# Substitutions in a nanobody against XisI

The target is the XisI protein from Cuspidothrix issatschenkoi.

Target sequence: MDRIETYRNMIRNALKSYLDISYANANIRNRAAFDSESDQYLIISEGWAEKKHLHSCLIHIEIINGKVWIQCDNTEYGVANELMQSGIPKEDIVLGFHEPNVRQYTGFAVA

Starting nanobody, numbered sequentially along the chain: QVQLQESGGGLVQAGGSLRLSCAASGNTYGFSYMGWYRQAPGKEREFVAAIYSNESPIYADSVKGRFTISRDNAKNTVYLQMNSLKPEDTAVYYCASPDYQYWGQGTQVTVSS

Here is the predicted structure of the unmutated complex.
């Protein structure tokens, strides 16, 4: 019923699909960190290639002022379209990984 | 170590065409999108075009209808076809990875009238 709680569920469901991904050329696993109190939704890729620790943000989504901000998206398909297909309108999605003046060309919200 | 290498720049007459390439190497994963930017002497860098891994493009208004961005995921390469070139398109063209962490060295495009 609550629009923001609906968005939280849609975000969690979309991001959970990335937890089962395997990487053939490195011992890397995806980890989720979801905090609804601050509306922070992260997928971290963590692992090792021989003696090198690999650690990076795969996806970072947050909810700011009723809108879904995609702050990091290093996926091959992009998570914005997945969120739209779940029912989040384009006007409520911001591609935060683009610099502000590029956002006007994306068709998503600018802020 | 990730490297981006642009190519395809040069001197061309107004109304002409060029095709730029950006080859990526050293990345463990594919990029969710790649972008082209340009910078003329004494001016700020400006956005030109970007393409997502699903091949959806976006364009700055100044190039829409004249430039076409495309990608070949198997070759890890992004292309910018530039048609109907104008002297105002003269700049160094750069490709950039997501979050602007990696940039190429640039390729010069000069459009003479």
């Amino acid at each position: 019923m609550d629009r923001i709680e609906t968005y939280r569920n849609m975000i969690r469901n979309a991001l959970k699909s990335y937890l089962d991904i395997s990487y053939a050329n490195a011992n890397i696993r995806n980890r989720a960190a979801f905090d609804s109190e601050s509306d922070q939704y992260l997928i971290i890729s963590e692992g090792w290639a021989e003696k090198k620790h690999l650690h990076s943000c795969l996806i970072h989504i947050e909810i700011i002022n009723g809108k879904v901000w995609i702050q990091c998206d290093n996926t091959e398909y992009g998570v914005a379209n997945e969120l739209m297909q779940s029912g989040i309108p384009k006007e409520d999605i911001v591609l935060g990984f683009h610099e502000p003046n590029v956002r006007q060309y994306t068709g998503f919200a600018v802020a | 170590q990730v490297q981006l290498q642009e190519s395809g720049g040069g001197l061309v007459q107004a109304g002409g065409s060029l095709r730029l390439s950006c080859a990526a190497s050293g990345n463990t994963y594919g990029f969710s999108y790649m972008g082209w930017y340009r910078q003329a002497p004494g001016k700020e860098r400006e956005f030109v075009a970007a393409i997502y891994s699903n091949e959806s493009p976006i364009y700055a208004d100044s190039v829409k209808g004249r430039f076409t961005i495309s990608r070949d995921n198997a070759k890890n390469t992004v292309y910018l076809q530039m048609n109907s070139l104008k002297p105002e398109d003269t700049a160094v063209y750069y490709c950039a990875s997501p979050d602007y962490q990696y940039w190429g060295q640039g390729t010069q495009v000069t459009v003479s009238s």

Every structure here is predicted, and every binding outcome is computed rather than measured.

## Step 1: T28→W

T28→W in the binder's CDR1 leaves predicted binding about the same. Neither threonine nor the much larger tryptophan holds a steady contact with the target, and binder Y29 loses its packing against target Y23 at no evident cost. The starting design is retained.

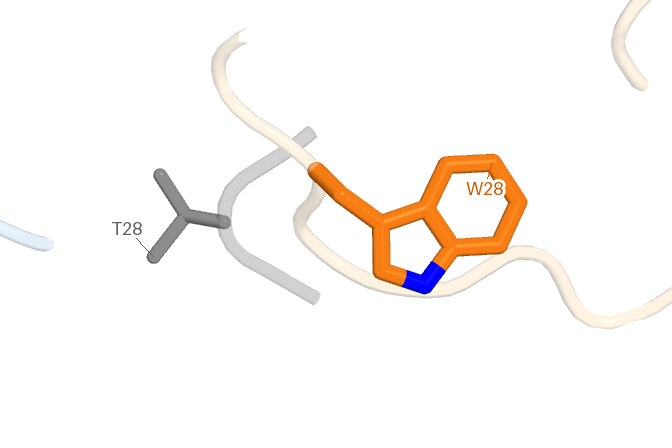
T28→W with the old binder laid onto the new pose, the old side chain gray and the new orange; target residues, blue in other close-ups, are too distant to be drawn. Dashes in these pictures mark polar contacts in a single prediction; the description keeps to bonds found in a majority of the models.

## Step 2: S32→D

Predicted binding is weaker with S32→D in CDR1, and the substitution is dropped. Serine hydrogen-bonds to the backbone of target D73 and rests against N74. The aspartate variant has no reliable pose, so repulsion from the target's acidic D73 and E76 is only a possible explanation.

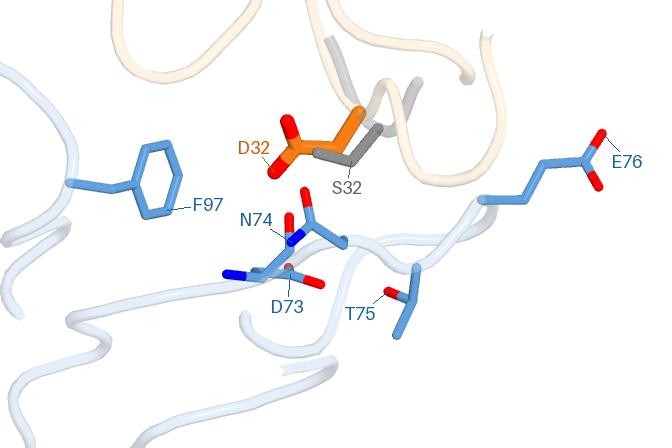
S32→D with target D73, N74, T75, E76 and F97.

## Step 3: Y33→L

Y33→L, also in CDR1, gives weaker predicted binding than the starting design. Tyrosine packs against target F97 and H98, rings that a branched leucine may match less well. The variant cannot be placed with confidence, which leaves its contacts unknown. Y33 stays.

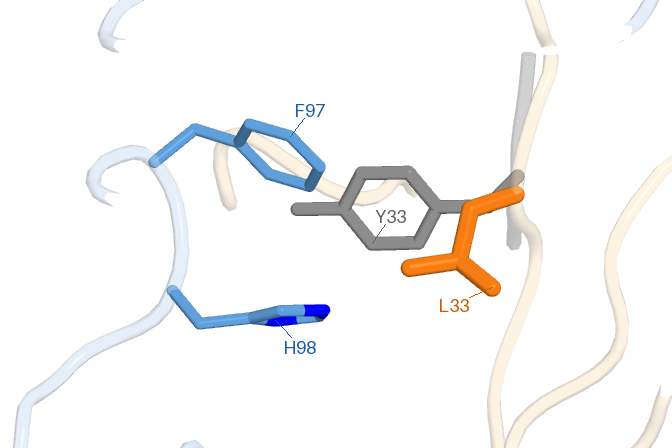
Y33→L with target F97 and H98.

## Step 4: N54→R

With N54→R in CDR2, predicted binding is much stronger, and this becomes the best design so far. Asparagine only grazes target E76, Y77 and N81, and arginine likewise grazes Y77, N81 and Q85, so direct contacts do not explain the gain. A positive charge may suit this acidic neighborhood.

Nearby, binder S32 gains a hydrogen bond to the backbone of target T75. Binder Y52 trades its hydrogen bond to target H98 for bonding and packing with D73, while binder S53 loses its bond to the backbone of target E76.

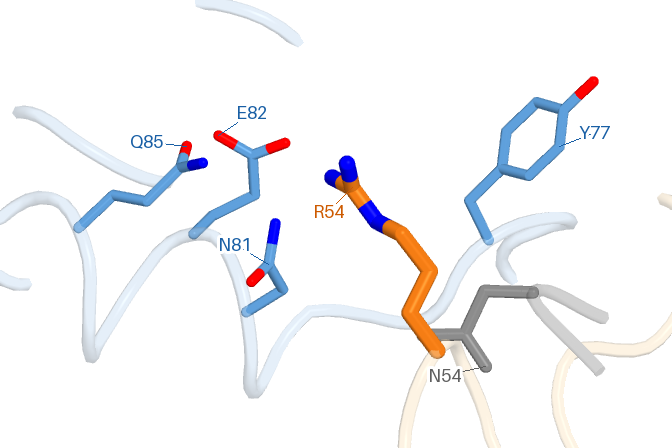
N54→R with target Y77, N81, E82 and Q85.

## Step 5: G30→A and S53→G

Together, G30→A in CDR1 and S53→G in CDR2 make predicted binding stronger, and both are carried forward. Position 30 remains in light contact with target N74 and T75. Position 53 gives up its hydrogen bond to the backbone of target Y77 and merely brushes E76, Y77 and G78.

Binder Y52 and R54 gain hydrogen bonds to the backbones of target V79 and Y77, respectively. Binder Y29 gains packing against target N74, while binder Y33 loses it against H98. Glycine may let CDR2 settle closer, but this step alone cannot separate the substitutions.

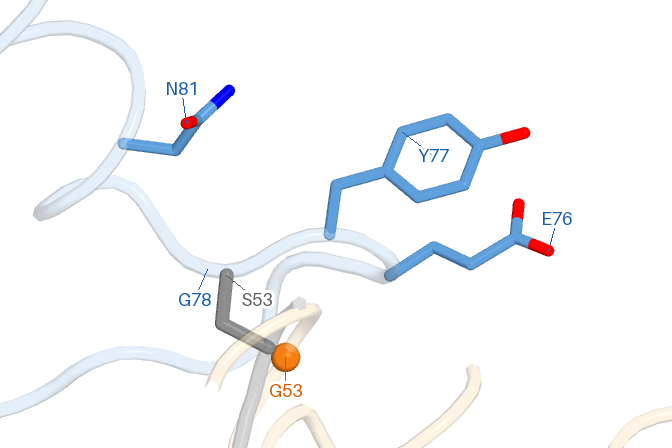
S53→G with target E76, Y77, G78 and N81.

## Step 6: A30→G

The reversal A30→G makes little difference to predicted binding. Glycine, like alanine, only skims the target around N74 and T75, and binder R54 loses its backbone bond with target Y77. Because this variant keeps G53 and holds the previous gain, that gain probably comes from S53→G. The best design so far keeps A30.

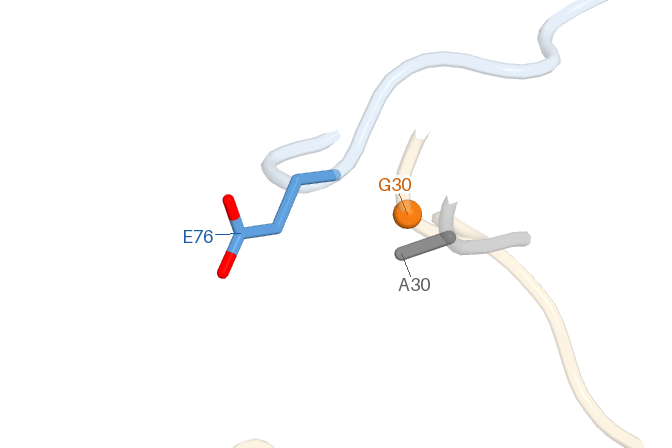
A30→G with target E76.

## Step 7: Y52→A and Y100→F

Combining Y52→A in CDR2 with Y100→F in CDR3 makes predicted binding much weaker, and neither is kept. Y52 packs against target D73, G78, A80, L95 and F97, and hydrogen-bonds to D73 and the backbones of V79 and A80. Binder Y100 lies against target H98. Losing the Y52 network is a plausible cause, but the variant has no dependable pose and neither substitution is isolated.

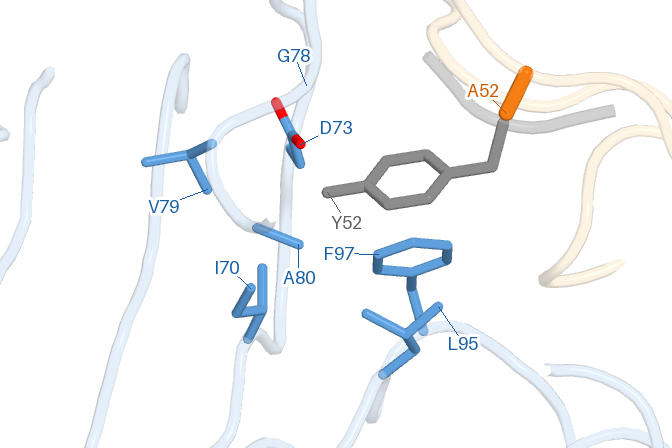
Y52→A with target I70, D73, G78, V79, A80, L95 and F97.

## Step 8: Y52→V

On its own, Y52→V weakens predicted binding. Valine barely reaches target L95 and F108, and apparently cannot replace either the ring's packing or the hydroxyl's bonding. Binder Y33 gains contacts with target D73 and G78, and binder R54 with N81, but the binder's Y29 and S32 lose hydrogen bonds. Y52 is retained.

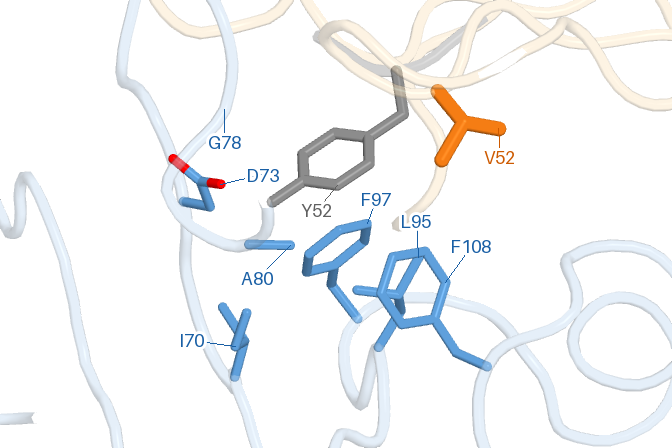
Y52→V with target D73, G78, A80, L95, F97 and F108.

## Step 9: S32→D

S32→D, now made in the best design so far, again yields weaker predicted binding. Serine bonds to the backbones of target D73 and T75, whereas aspartate packs against T75 and E76 and bonds to the E76 backbone. These new contacts may not repay the cost of placing a negative charge among the target's acidic residues. Serine stays.

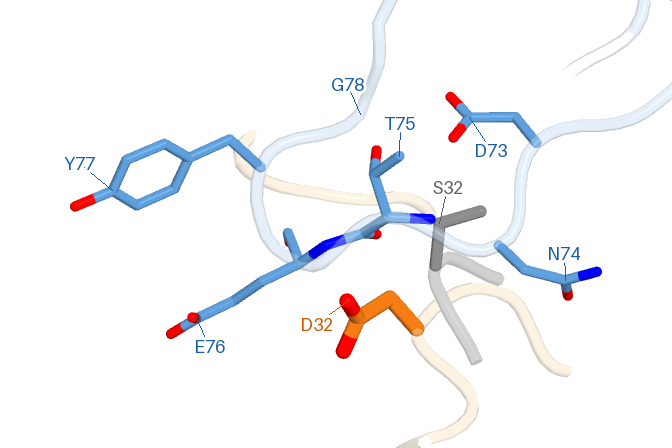
S32→D with the target stretch from D73 to G78.

## Step 10: S32→P

Predicted binding is essentially unchanged by S32→P, which is not adopted. Proline loses the hydrogen bonds to target D73 and T75 but packs against D73, N74 and T75. This suggests that aspartate's penalty owes more to its charge or shape than to the missing serine bonds.

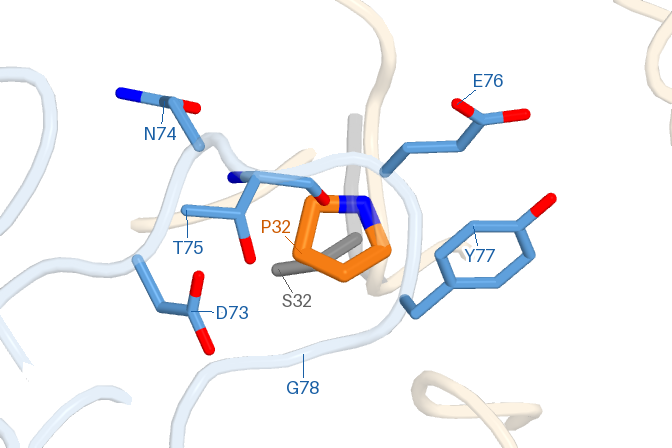
S32→P with target residues D73 through G78.

## Step 11: T28→I

T28→I in CDR1 leaves predicted binding level with the best design so far. Threonine lightly touches the target's I28 and L54, while isoleucine packs against L54. That hydrophobic contact brings no clear benefit, so the binder keeps T28.

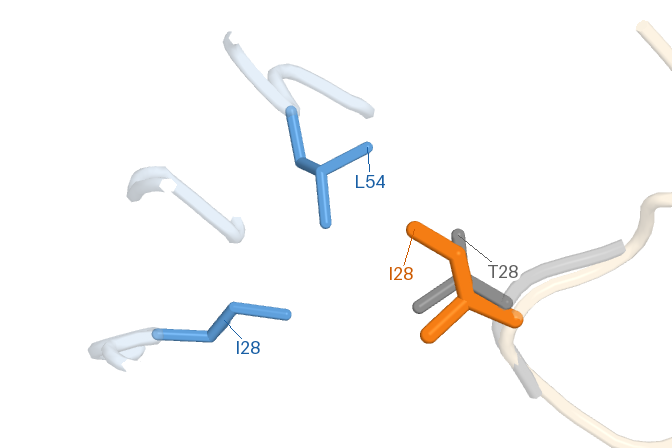
Binder T28→I with the target's own I28 and L54.

## Step 12: G53→K

Much weaker predicted binding follows G53→K in CDR2, and glycine is kept. Where glycine makes only glancing contact, lysine packs along target T75 to G78 and bonds to the T75 backbone. However, binder S32 and Y52 lose their bonds to the backbones of target T75 and V79, and binder Y29 loses its packing against target L58. The long side chain seems to make its contacts at its neighbors' expense.

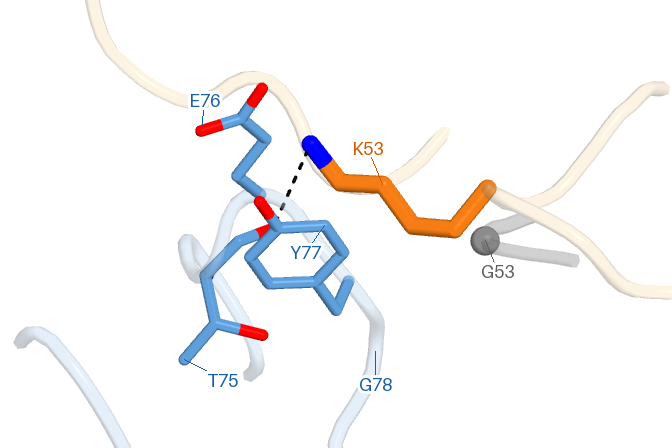
G53→K with target T75, E76, Y77 and G78.

## Step 13: Y29→F

Y29→F in CDR1 strengthens predicted binding and is carried forward. Tyrosine packs against target S45, S56, L58 and N74 and hydrogen-bonds to S56. Phenylalanine keeps S45 and L58, gives up the others and adds Y23. Without the hydroxyl, the ring may fit better against the target's aromatic Y23 and hydrophobic L58, outweighing the lost bond.

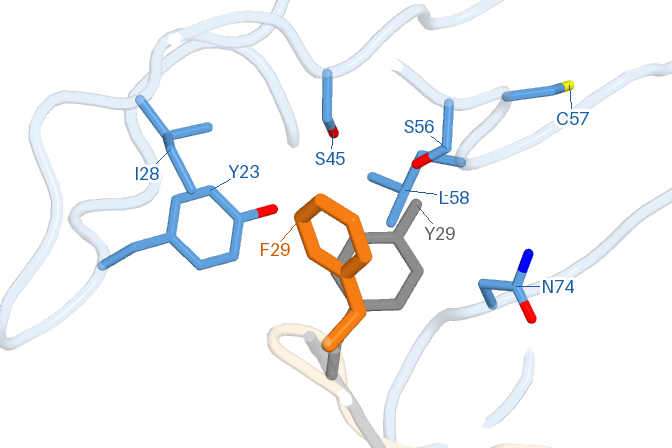
Y29→F with target Y23, S45, S56, L58 and N74.

## Step 14: S32→G

With S32→G in CDR1, predicted binding holds steady. Serine's hydrogen bonds and packing give way to faint contact with target D73, N74 and T75, while binder N73 gains packing against target E76. As with proline, the serine bonds appear dispensable. The best design so far keeps S32.

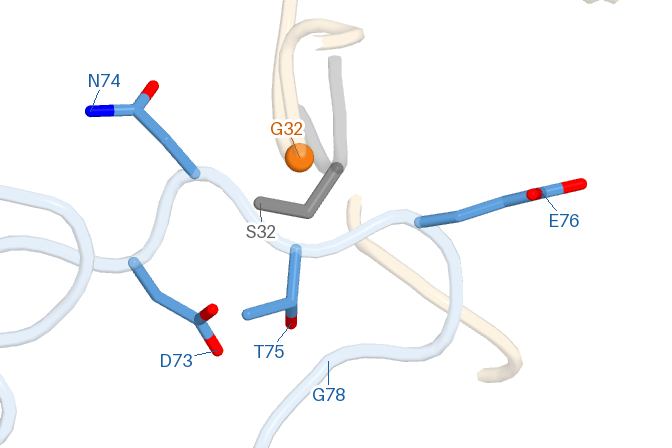
S32→G with target D73, N74, T75, E76 and G78.

## Step 15: P98→V

Predicted binding is weaker after P98→V in CDR3, so proline remains. It sits against target F97 and H98, whereas valine only brushes N74. Binder D99 also loses its backbone hydrogen bond with target F97, suggesting that the rigid proline both supplies packing and positions the adjacent backbone.

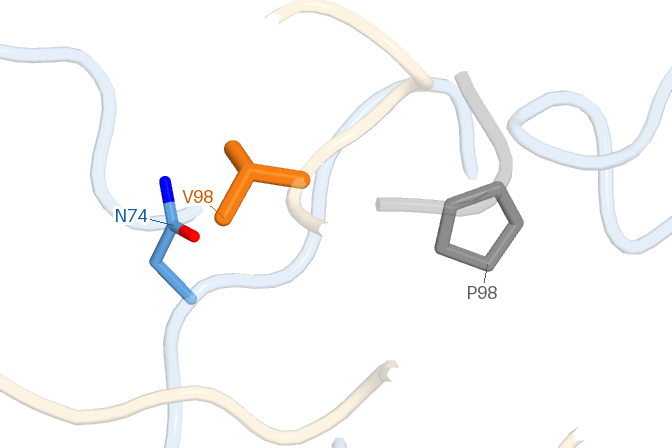
P98→V with target N74, the old binder laid onto the new pose.

## Step 16: Y33→F and G53→Y

Y33→F in CDR1 paired with G53→Y in CDR2 leaves predicted binding much weaker, and both are discarded. Y33 bonds to the backbone of target D73 and packs against D73 and F97, while binder G53 skims target E76 to G78. No trustworthy pose emerges for the variant. The missing hydroxyl, crowding at position 53 or both could be responsible.

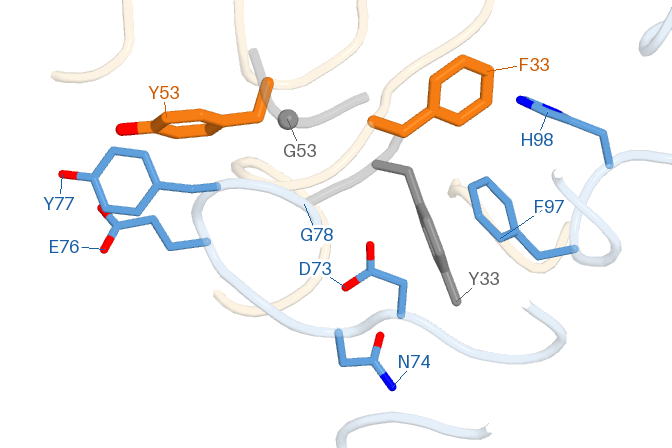
Y33→F and G53→Y with target D73, E76, Y77, G78, F97 and H98.

## The final design

The best design overall comes from step 13 and carries Y29→F, G30→A, S53→G and N54→R. Its predicted binding is much stronger than the starting design's, and its interface is modelled with confidence.

Final sequence: QVQLQESGGGLVQAGGSLRLSCAASGNTFAFSYMGWYRQAPGKEREFVAAIYGRESPIYADSVKGRFTISRDNAKNTVYLQMNSLKPEDTAVYYCASPDYQYWGQGTQVTVSS

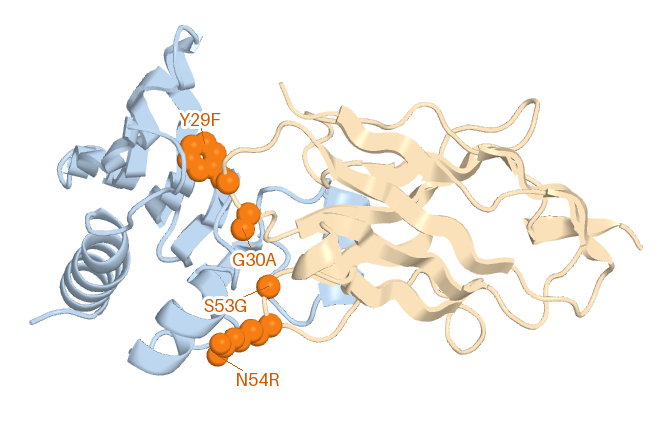
The whole final complex, with the target pale blue, the binder pale orange and side chains that differ from the start as orange spheres.

## What the predictions favor

The predictions favor a binder that fits closely along target D73 to A80 and covers F97. Binder Y52 is central, combining aromatic packing with hydrogen bonds. Binder Y33 and P98 also pack against target F97, and phenylalanine is preferred to tyrosine at binder position 29, beside target Y23 and L58. Binder F47 and I58 pack around target Y105, although neither is varied here.

In CDR2, glycine is favored at position 53, probably because it leaves room, and arginine at 54, possibly for its charge. Other binder positions are more tolerant: 28 accepts threonine, isoleucine or tryptophan, 30 accepts glycine or alanine, and 32 accepts serine, proline or glycine.

The predictions argue against aspartate at binder position 32, a bulky residue at 53, smaller aliphatic replacements for Y33 or Y52, and valine in place of P98.